# Mutating a nanobody against a RelE/StbE family toxin

Our target is a type II toxin-antitoxin system mRNA interferase toxin of the RelE/StbE family, from Desulfuromonadia.

Here is its sequence, possibly one domain of the protein: MSFRIIWHKGALNDLKQLDKPVRGRIFEKVETYLSQNPASIGKPLKENLAGMFRYRYGDYRVIYVLDLTDQTMTILEVGHRRAVYRR

And here is our starting nanobody, numbered sequentially along the chain: QVQLVESGGGLVQAGDSLRLSCAASGRTSNIAAMGWFRQAPGKERERVASIILINGNTDYADSVKGRFTISRDNAKRTLYLQMNTLKPEDTAVYYCAAKVLYSRDYWGQGTQVTVSS

Co-folded model of the target and the binder:
Amino acid sequence: MSFRIIWHKGALNDLKQLDKPVRGRIFEKVETYLSQNPASIGKPLKENLAGMFRYRYGDYRVIYVLDLTDQTMTILEVGHRRAVYRR
Amino acid sequence: QVQLVESGGGLVQAGDSLRLSCAASGRTSNIAAMGWFRQAPGKERERVASIILINGNTDYADSVKGRFTISRDNAKRTLYLQMNTLKPEDTAVYYCAAKVLYSRDYWGQGTQVTVSS
């Protein structure tokens, strides 16, 4: 069974900021593809905090966390893949 | 945007316990995860423990499993590291860190922990 998806309100707001075709495609990929095997399809974030994952779709990335006990995936952030946050 | 201030370090003997605190202030609403890192002289900084704030899940380095416990007081915006059964190998500067959504990571200044034989 696929993971149950929770969209955090920040991630929903991120989707609203995207062009409508891109928003629809990202939503569909998360709901129908990523949710099936999110630990395998995504990658752990390179930064030193464990438990967070990144899924790349074209020029965008989706940041999420998993709860393996509850089999839930919480989407925290959707943004452009090359967004630079200052160190 | 986010300030992290560690406290609770010191000099202790092997086998002792010590509790580190990290007070978070500023724009803390977007913190997604927090953790403790340490760096001993001549070594690279390593993750010790982390916690995902939205679901409470924790993770630990193998070297500290069973001895260290990470926790958070949501009301006080404070992260803790309970360090039990300390060993000389745990001697390091301990840093608090936060992963903030839509922002860079933030780090505290560090607190020294020295464990003598």
């Amino acid at each position: 069974m696929s993971f149950r998806i929770i969209w955090h309100k920040g991630a929903l707001n991120d989707l609203k900021q995207l062009d409508k075709p891109v928003r629809g495609r990202i939503f569909e990929k998360v709901e129908t593809y990523l949710s099936q095997n999110p630990a395998s399809i995504g990658k752990p974030l390179k930064e030193n905090l464990a438990g967070m994952f990144r899924y790349r779709y074209g020029d965008y990335r989706v940041i999420y966390v998993l709860d393996l006990t509850d089999q839930t995936m919480t989407i925290l952030e959707v943004g452009h893949r090359r967004a630079v946050y200052r160190r | 945007q986010v300030q992290l201030v560690e406290s609770g370090g010191g000099l202790v003997q092997a086998g002792d316990s010590l509790r580190l605190s990290c007070a978070a202030s500023g724009r803390t609403s977007n913190i997604a995860a927090m953790g403790w890192f340490r760096q001993a002289p001549g070594k690279e900084r390593e993750r010790v423990a982390s916690i995902i704030l939205i679901n409470g899940n924790t993770d630990y380095a193998d070297s500290v499993k069973g001895r260290f416990t990470i926790s958070r007081d949501n009301a006080k915006r404070t992260l803790y590291l309970q360090m039990n059964t300390l060993k000389p190998e745990d001697t390091a500067v301990y840093y608090c860190a936060a992963k903030v959504l839509y922002s860079r990571d933030y780090w505290g200044q560090g607190t020294q922990v020295t464990v003598s034989s």

Every structure and binding outcome we discuss is computed, not measured.

## Ile52 to Pro and Ala98 to Leu

We begin with Ile52 to Pro in CDR2 and Ala98 to Leu in CDR3, a pair predicted to weaken binding. In the starting design, our reference, Ile52 rests against the target's Gly51, Met52 and Val65, while Ala98 just grazes its Leu49. The mutant cannot be placed reliably on the toxin. Proline may distort the backbone, or leucine may crowd its surroundings, but we cannot separate the two. We keep neither.

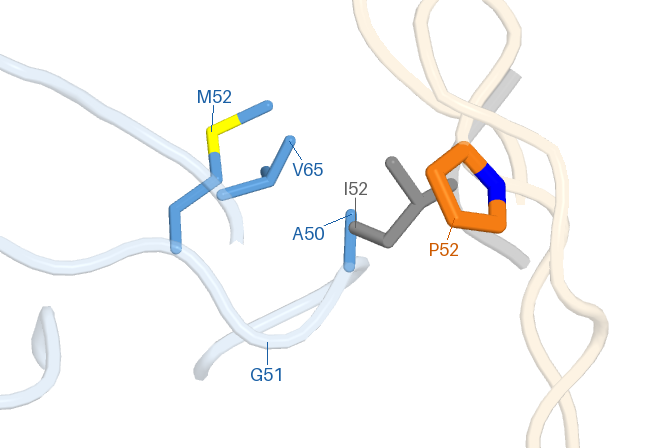
Ile52 to Pro, with the old side chain gray, the new one orange, and target Gly51, Met52 and Val65 blue. The close-ups each come from a single predicted structure, whose polar contacts are dashed; the text goes by what most predictions agree on, which may be fewer bonds.

## Asn55 to Ala

Asn55 to Ala, in CDR2, is predicted to be strongly deleterious. The asparagine only brushes target Val65, Leu66 and Asp67, yet without it no convincing complex emerges. Such faint contacts do not explain so large a loss. Asn55 stays.

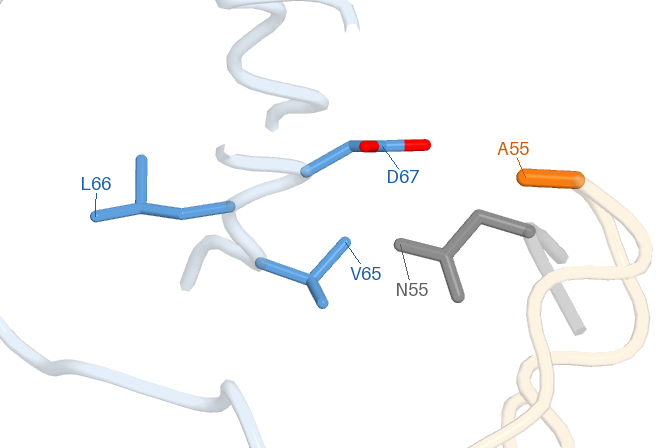
Asn55 to Ala beside target Val65, Leu66 and Asp67.

## Tyr102 to Arg

In CDR3, Tyr102 to Arg is predicted to strengthen binding. The tyrosine hydrogen-bonds to the target's Asp14 and Gly10 backbone, and lies against its Asp14, Glu77 and Tyr85. Arginine forms a salt bridge with Asp14, a hydrogen bond to the backbone of target Leu76, and a backbone hydrogen bond to Glu77.

A long, positive side chain plausibly suits this acidic patch, enough to outweigh a hydrogen bond lost between the nanobody's Asn57 and the target's Leu66 backbone. This mutant becomes the reference.

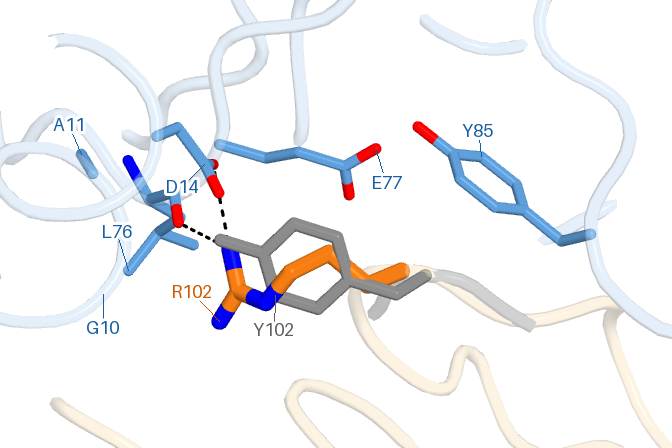
Tyr102 to Arg among target Gly10, Asp14, Leu76, Glu77 and Tyr85.

## Ala32 to Arg

Ala32 to Arg, in CDR1, is predicted to weaken binding greatly. The alanine's methyl group sits against target Met52, and with arginine we get no dependable binding arrangement. Perhaps a large, charged group cannot fit against that nonpolar surface. We retain alanine.

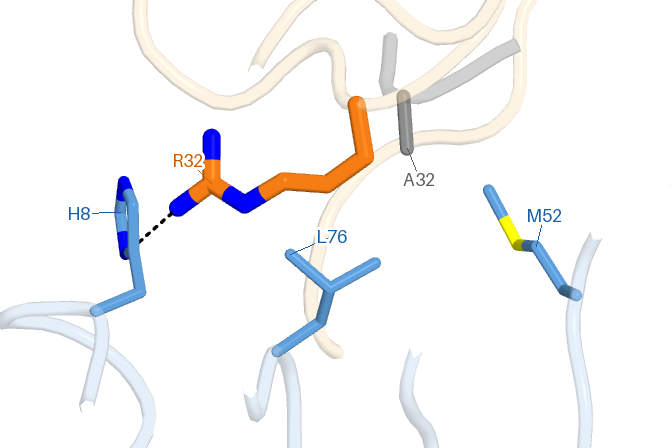
Ala32 to Arg near target His8, Met52 and Leu76.

## Ile52 to Tyr

Back in CDR2, the prediction for Ile52 to Tyr is strongly deleterious. Isoleucine fits against the hydrophobic patch around target Met52 and Val65, whereas the mutant's placement is uncertain. The site may need a compact, branched aliphatic shape, which neither tyrosine nor proline supplies. The reference stands.

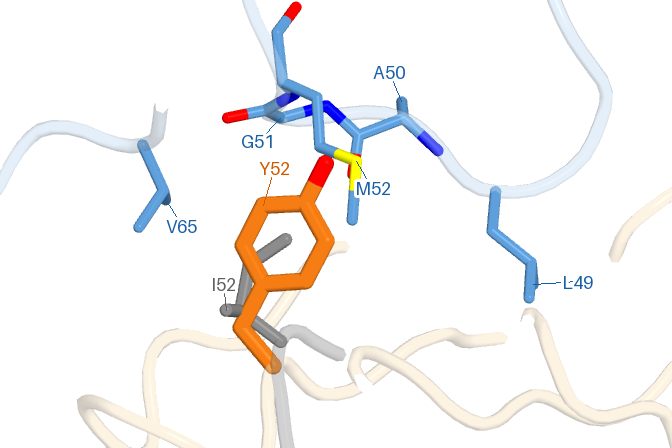
Ile52 to Tyr facing target Gly51, Met52 and Val65.

## Leu101 to Met and Asp105 to Met

Now take two CDR3 mutations, Leu101 to Met and Asp105 to Met, which together are predicted to be beneficial. Met101 keeps leucine's contact with target Leu76 and also reaches target His8. At position 105, aspartate touches and hydrogen-bonds to target Asn48, while methionine settles against target Leu49.

Flexible, nonpolar side chains may follow this surface more closely. We also remove a negative charge that, in the starting design, lies close to target Glu47. We cannot credit either mutation alone, and both enter the reference.

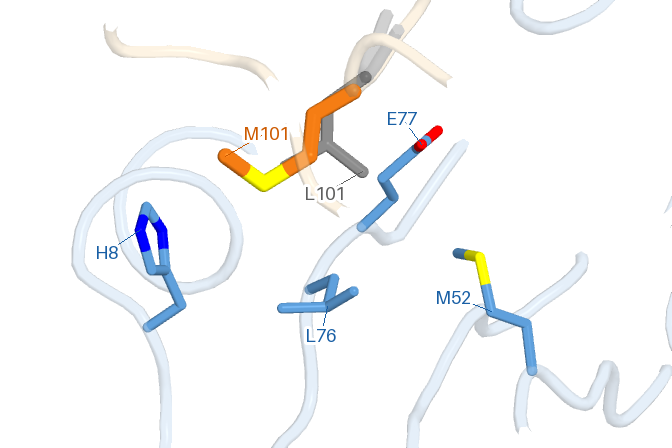
Leu101 to Met with target His8, Met52, Leu76 and Glu77.

## Lys99 to Tyr

Lys99 to Tyr, also in CDR3, is predicted to strengthen binding. Lysine leans on target Met52. Tyrosine preserves that contact, extends to the target's Leu45 and Glu47, and hydrogen-bonds to its Glu77. Notice how the chemistry seems to match: a ring to cover nonpolar surface, and a hydroxyl to meet a carboxylate. The nanobody's Ala33 loses its contact with target Leu49, apparently an affordable cost. We carry Tyr99 forward.

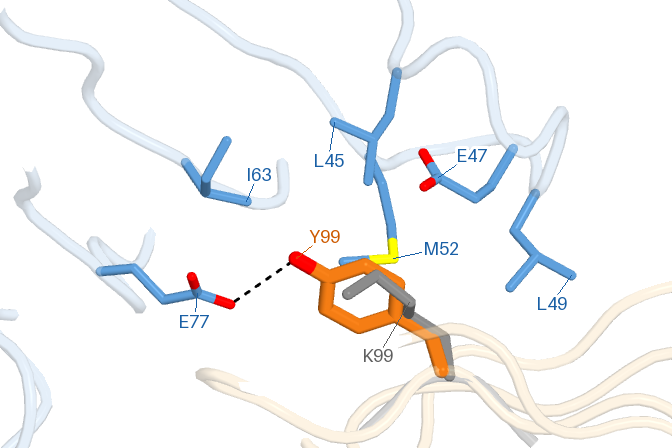
Lys99 to Tyr amid target Leu45, Glu47, Met52 and Glu77.

## Ser103 to Gly

For Ser103 to Gly, the predicted effect is deleterious. This CDR3 serine only skims target Tyr85, Arg86 and Arg87, and glycine skims just Tyr85. But look next door: the nanobody's Arg102 loses its contact with target Gly10 and its hydrogen bond to the Leu76 backbone. Framework Arg47 also stops resting against target Asn48. Glycine may loosen the loop that positions Arg102, and we keep serine.

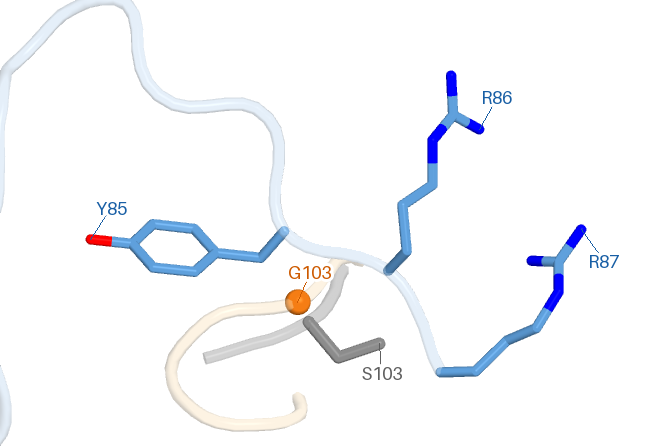
Ser103 to Gly alongside target Tyr85, Arg86 and Arg87.

## Met105 to Glu

Met105 to Glu is predicted to weaken binding sharply. In the current reference, this CDR3 methionine lies across target Glu47 and Leu49. Glutamate instead contacts and hydrogen-bonds to target Asn48, much as aspartate does, and the nanobody's Ala33 regains Leu49. Those gains probably cannot repay losing methionine's nonpolar contact and bringing a negative charge near Glu47. Methionine remains.

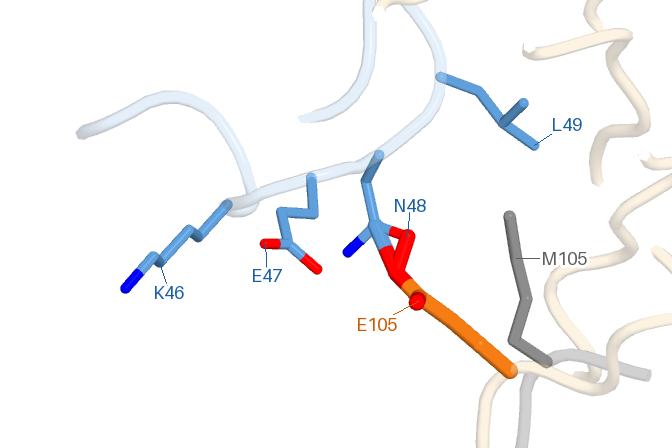
Met105 to Glu next to target Glu47, Asn48 and Leu49.

## Tyr99 to Pro

Tyr99 to Pro is predicted to be highly deleterious. We remove the ring that covers target Leu45, Glu47 and Met52, along with the hydrogen bond to Glu77, and no trustworthy complex results. Proline might also bend CDR3, though we cannot confirm that. We stay with tyrosine.

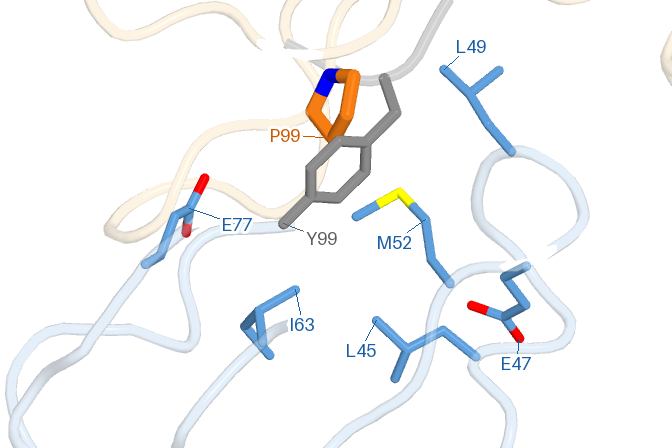
Tyr99 to Pro near target Leu45, Glu47, Met52 and Glu77.

## Arg102 to Thr

With Arg102 to Thr, binding is predicted to weaken greatly. Of arginine's contacts, only the backbone hydrogen bond to target Glu77 survives. The salt bridge to target Asp14 goes, and the nanobody's Met101 slips off target Leu76. Its Ser103 gains hydrogen bonds to target Arg61 and Glu77, without making up the difference. Threonine seems too short to reach Asp14, which both tyrosine and arginine engage. We keep arginine.

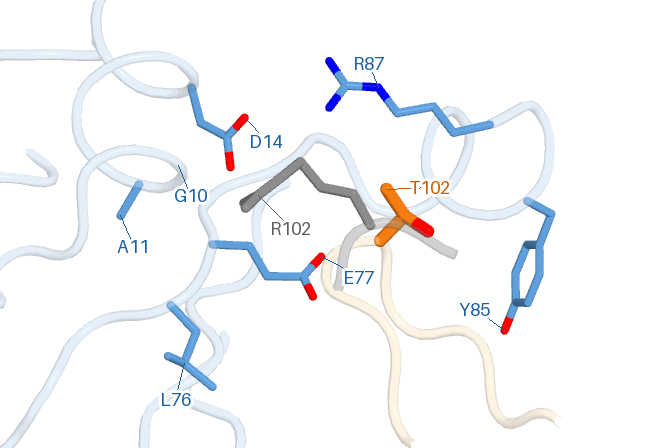
Arg102 to Thr with target Gly10, Asp14, Leu76 and Glu77.

## Asn55 to Phe

Returning to CDR2, Asn55 to Phe is predicted to be strongly deleterious. Where asparagine makes only glancing contact, phenylalanine presses against target Val65, Leu66, Asp67, Thr72 and Thr74. The nanobody's Arg45 even gains a salt bridge with target Glu47. So more contact need not mean a better design, and the contacts leave this loss unexplained. Since alanine also fares badly, asparagine may support the loop's shape. It stays.

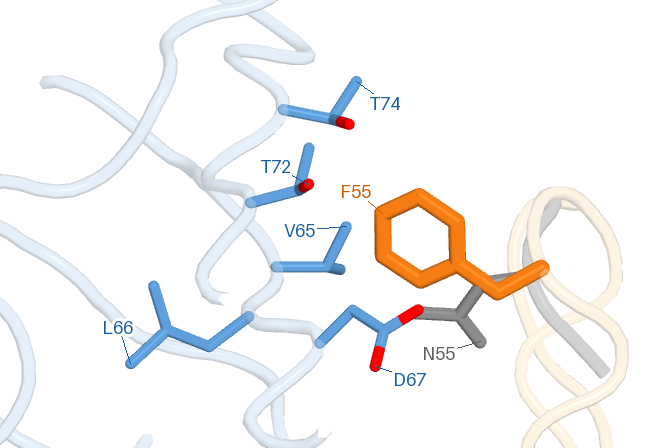
Asn55 to Phe beside target Val65, Leu66, Asp67, Thr72 and Thr74.

## Tyr99 to Ala

Tyr99 to Ala is predicted to weaken binding severely. In place of tyrosine's broad contact and its hydrogen bond to target Glu77, alanine scarcely reaches target Asn48, Leu49 and Met52. In CDR2, Ile52 picks up target Gly51 and Asn55 hydrogen-bonds to the target's Leu66 backbone, but that does not compensate. Alanine lacks proline's backbone constraint, which suggests that the tyrosine side chain itself matters. The reference is unchanged.

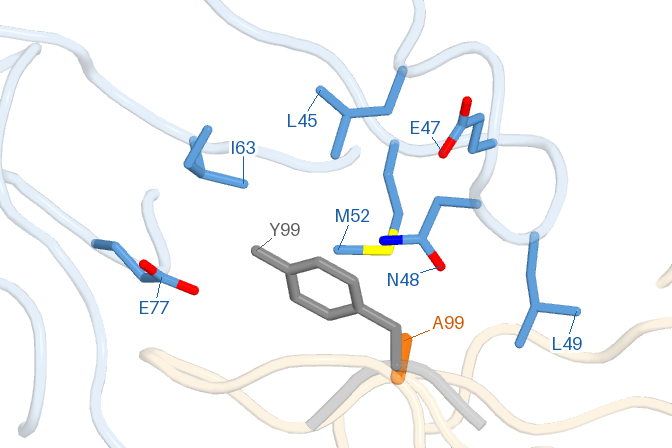
Tyr99 to Ala among target Leu45, Asn48, Leu49, Met52 and Glu77.

## Gly35 to Ser

In CDR1, Gly35 to Ser is predicted to be very deleterious. Both residues make only marginal contact with target Leu49, so the interface offers no explanation. There may simply be no room for a side chain within the nanobody here. We keep glycine.

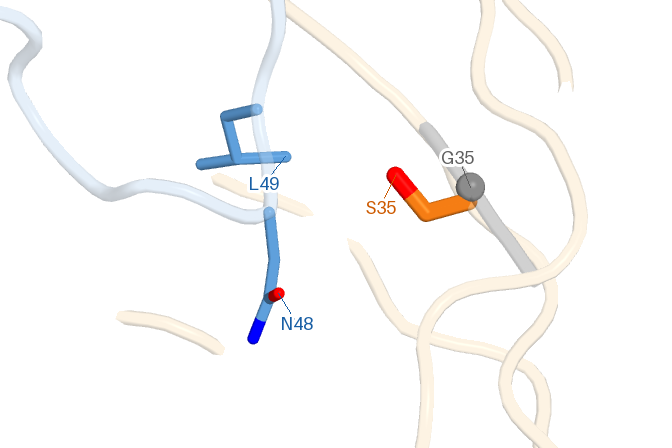
Gly35 to Ser near target Asn48 and Leu49.

## Gly35 to Val and Arg104 to Glu

Combining Gly35 to Val with Arg104 to Glu is predicted to weaken binding greatly. Valine, like glycine, hardly meets target Leu49. In CDR3, Arg104 lies against target Arg87, which glutamate only grazes. Elsewhere, the nanobody's Phe37, Ile54 and Met101 lose contact with target Leu49, Thr74 and His8, respectively.

Bulk at position 35 could shift the whole interface, which would agree with the serine result, but the glutamate may contribute too. We adopt neither.

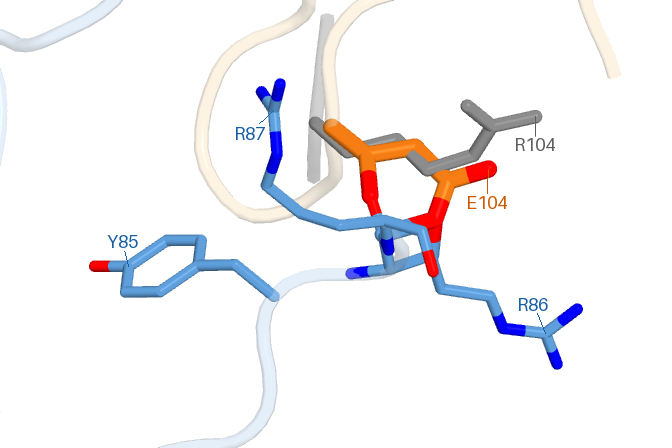
Arg104 to Glu facing target Tyr85, Arg86 and Arg87.

## Ala32 to Val and Met105 to Asp

Ala32 to Val together with Met105 to Asp is predicted to be deleterious. In CDR1, valine makes firm contact with target Leu76, where alanine now only brushes Met52 and Leu76. In CDR3, aspartate gives up methionine's contacts with target Glu47 and Leu49 and just skims target Arg87. The glutamate result makes the acid our likelier suspect, though valine's own effect is unknown. Both are set aside.

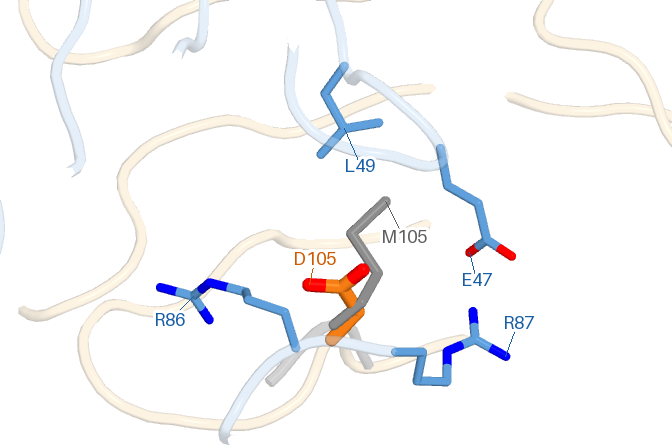
Met105 to Asp with target Glu47, Leu49, Arg86 and Arg87.

## What this target wants from a binder

Our best design carries Lys99 to Tyr, Leu101 to Met, Tyr102 to Arg and Asp105 to Met. It is predicted to bind far better than the start, with moderate confidence in the modelled interface.

Here is its sequence: QVQLVESGGGLVQAGDSLRLSCAASGRTSNIAAMGWFRQAPGKERERVASIILINGNTDYADSVKGRFTISRDNAKRTLYLQMNTLKPEDTAVYYCAAYVMRSRMYWGQGTQVTVSS

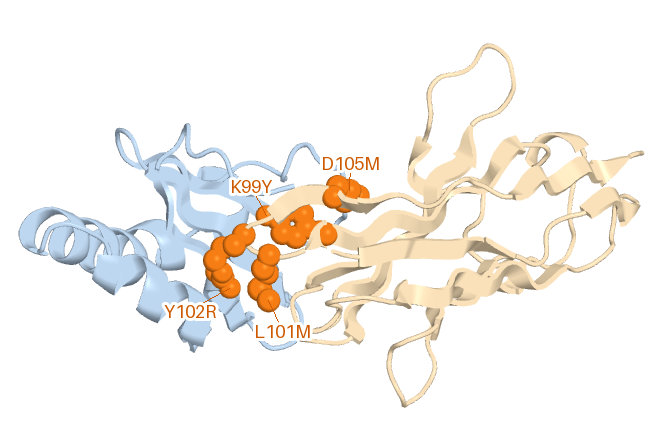
The final complex, with the target pale blue, the nanobody pale orange, and side chains that differ from the start as orange spheres.

So what do the predictions favor? In CDR3, they favor tyrosine at 99, covering target Leu45 and Met52 while bonding to Glu77, and a long, positive side chain at 102 to reach target Asp14. They also favor methionines at 101 and 105, introduced as a pair, against the target's His8 and Leu76 and its Glu47 and Leu49. Around that loop, the nanobody's Phe37, Ile52 and Ile54 supply hydrophobic contact, and its Arg47 holds the backbone of target Asn48.

The predictions also favor keeping Gly35, Asn55 and Ser103, however little they touch the toxin. They disfavor an acid at 105, arginine at 32, tyrosine at 52, and short side chains at 99 or 102.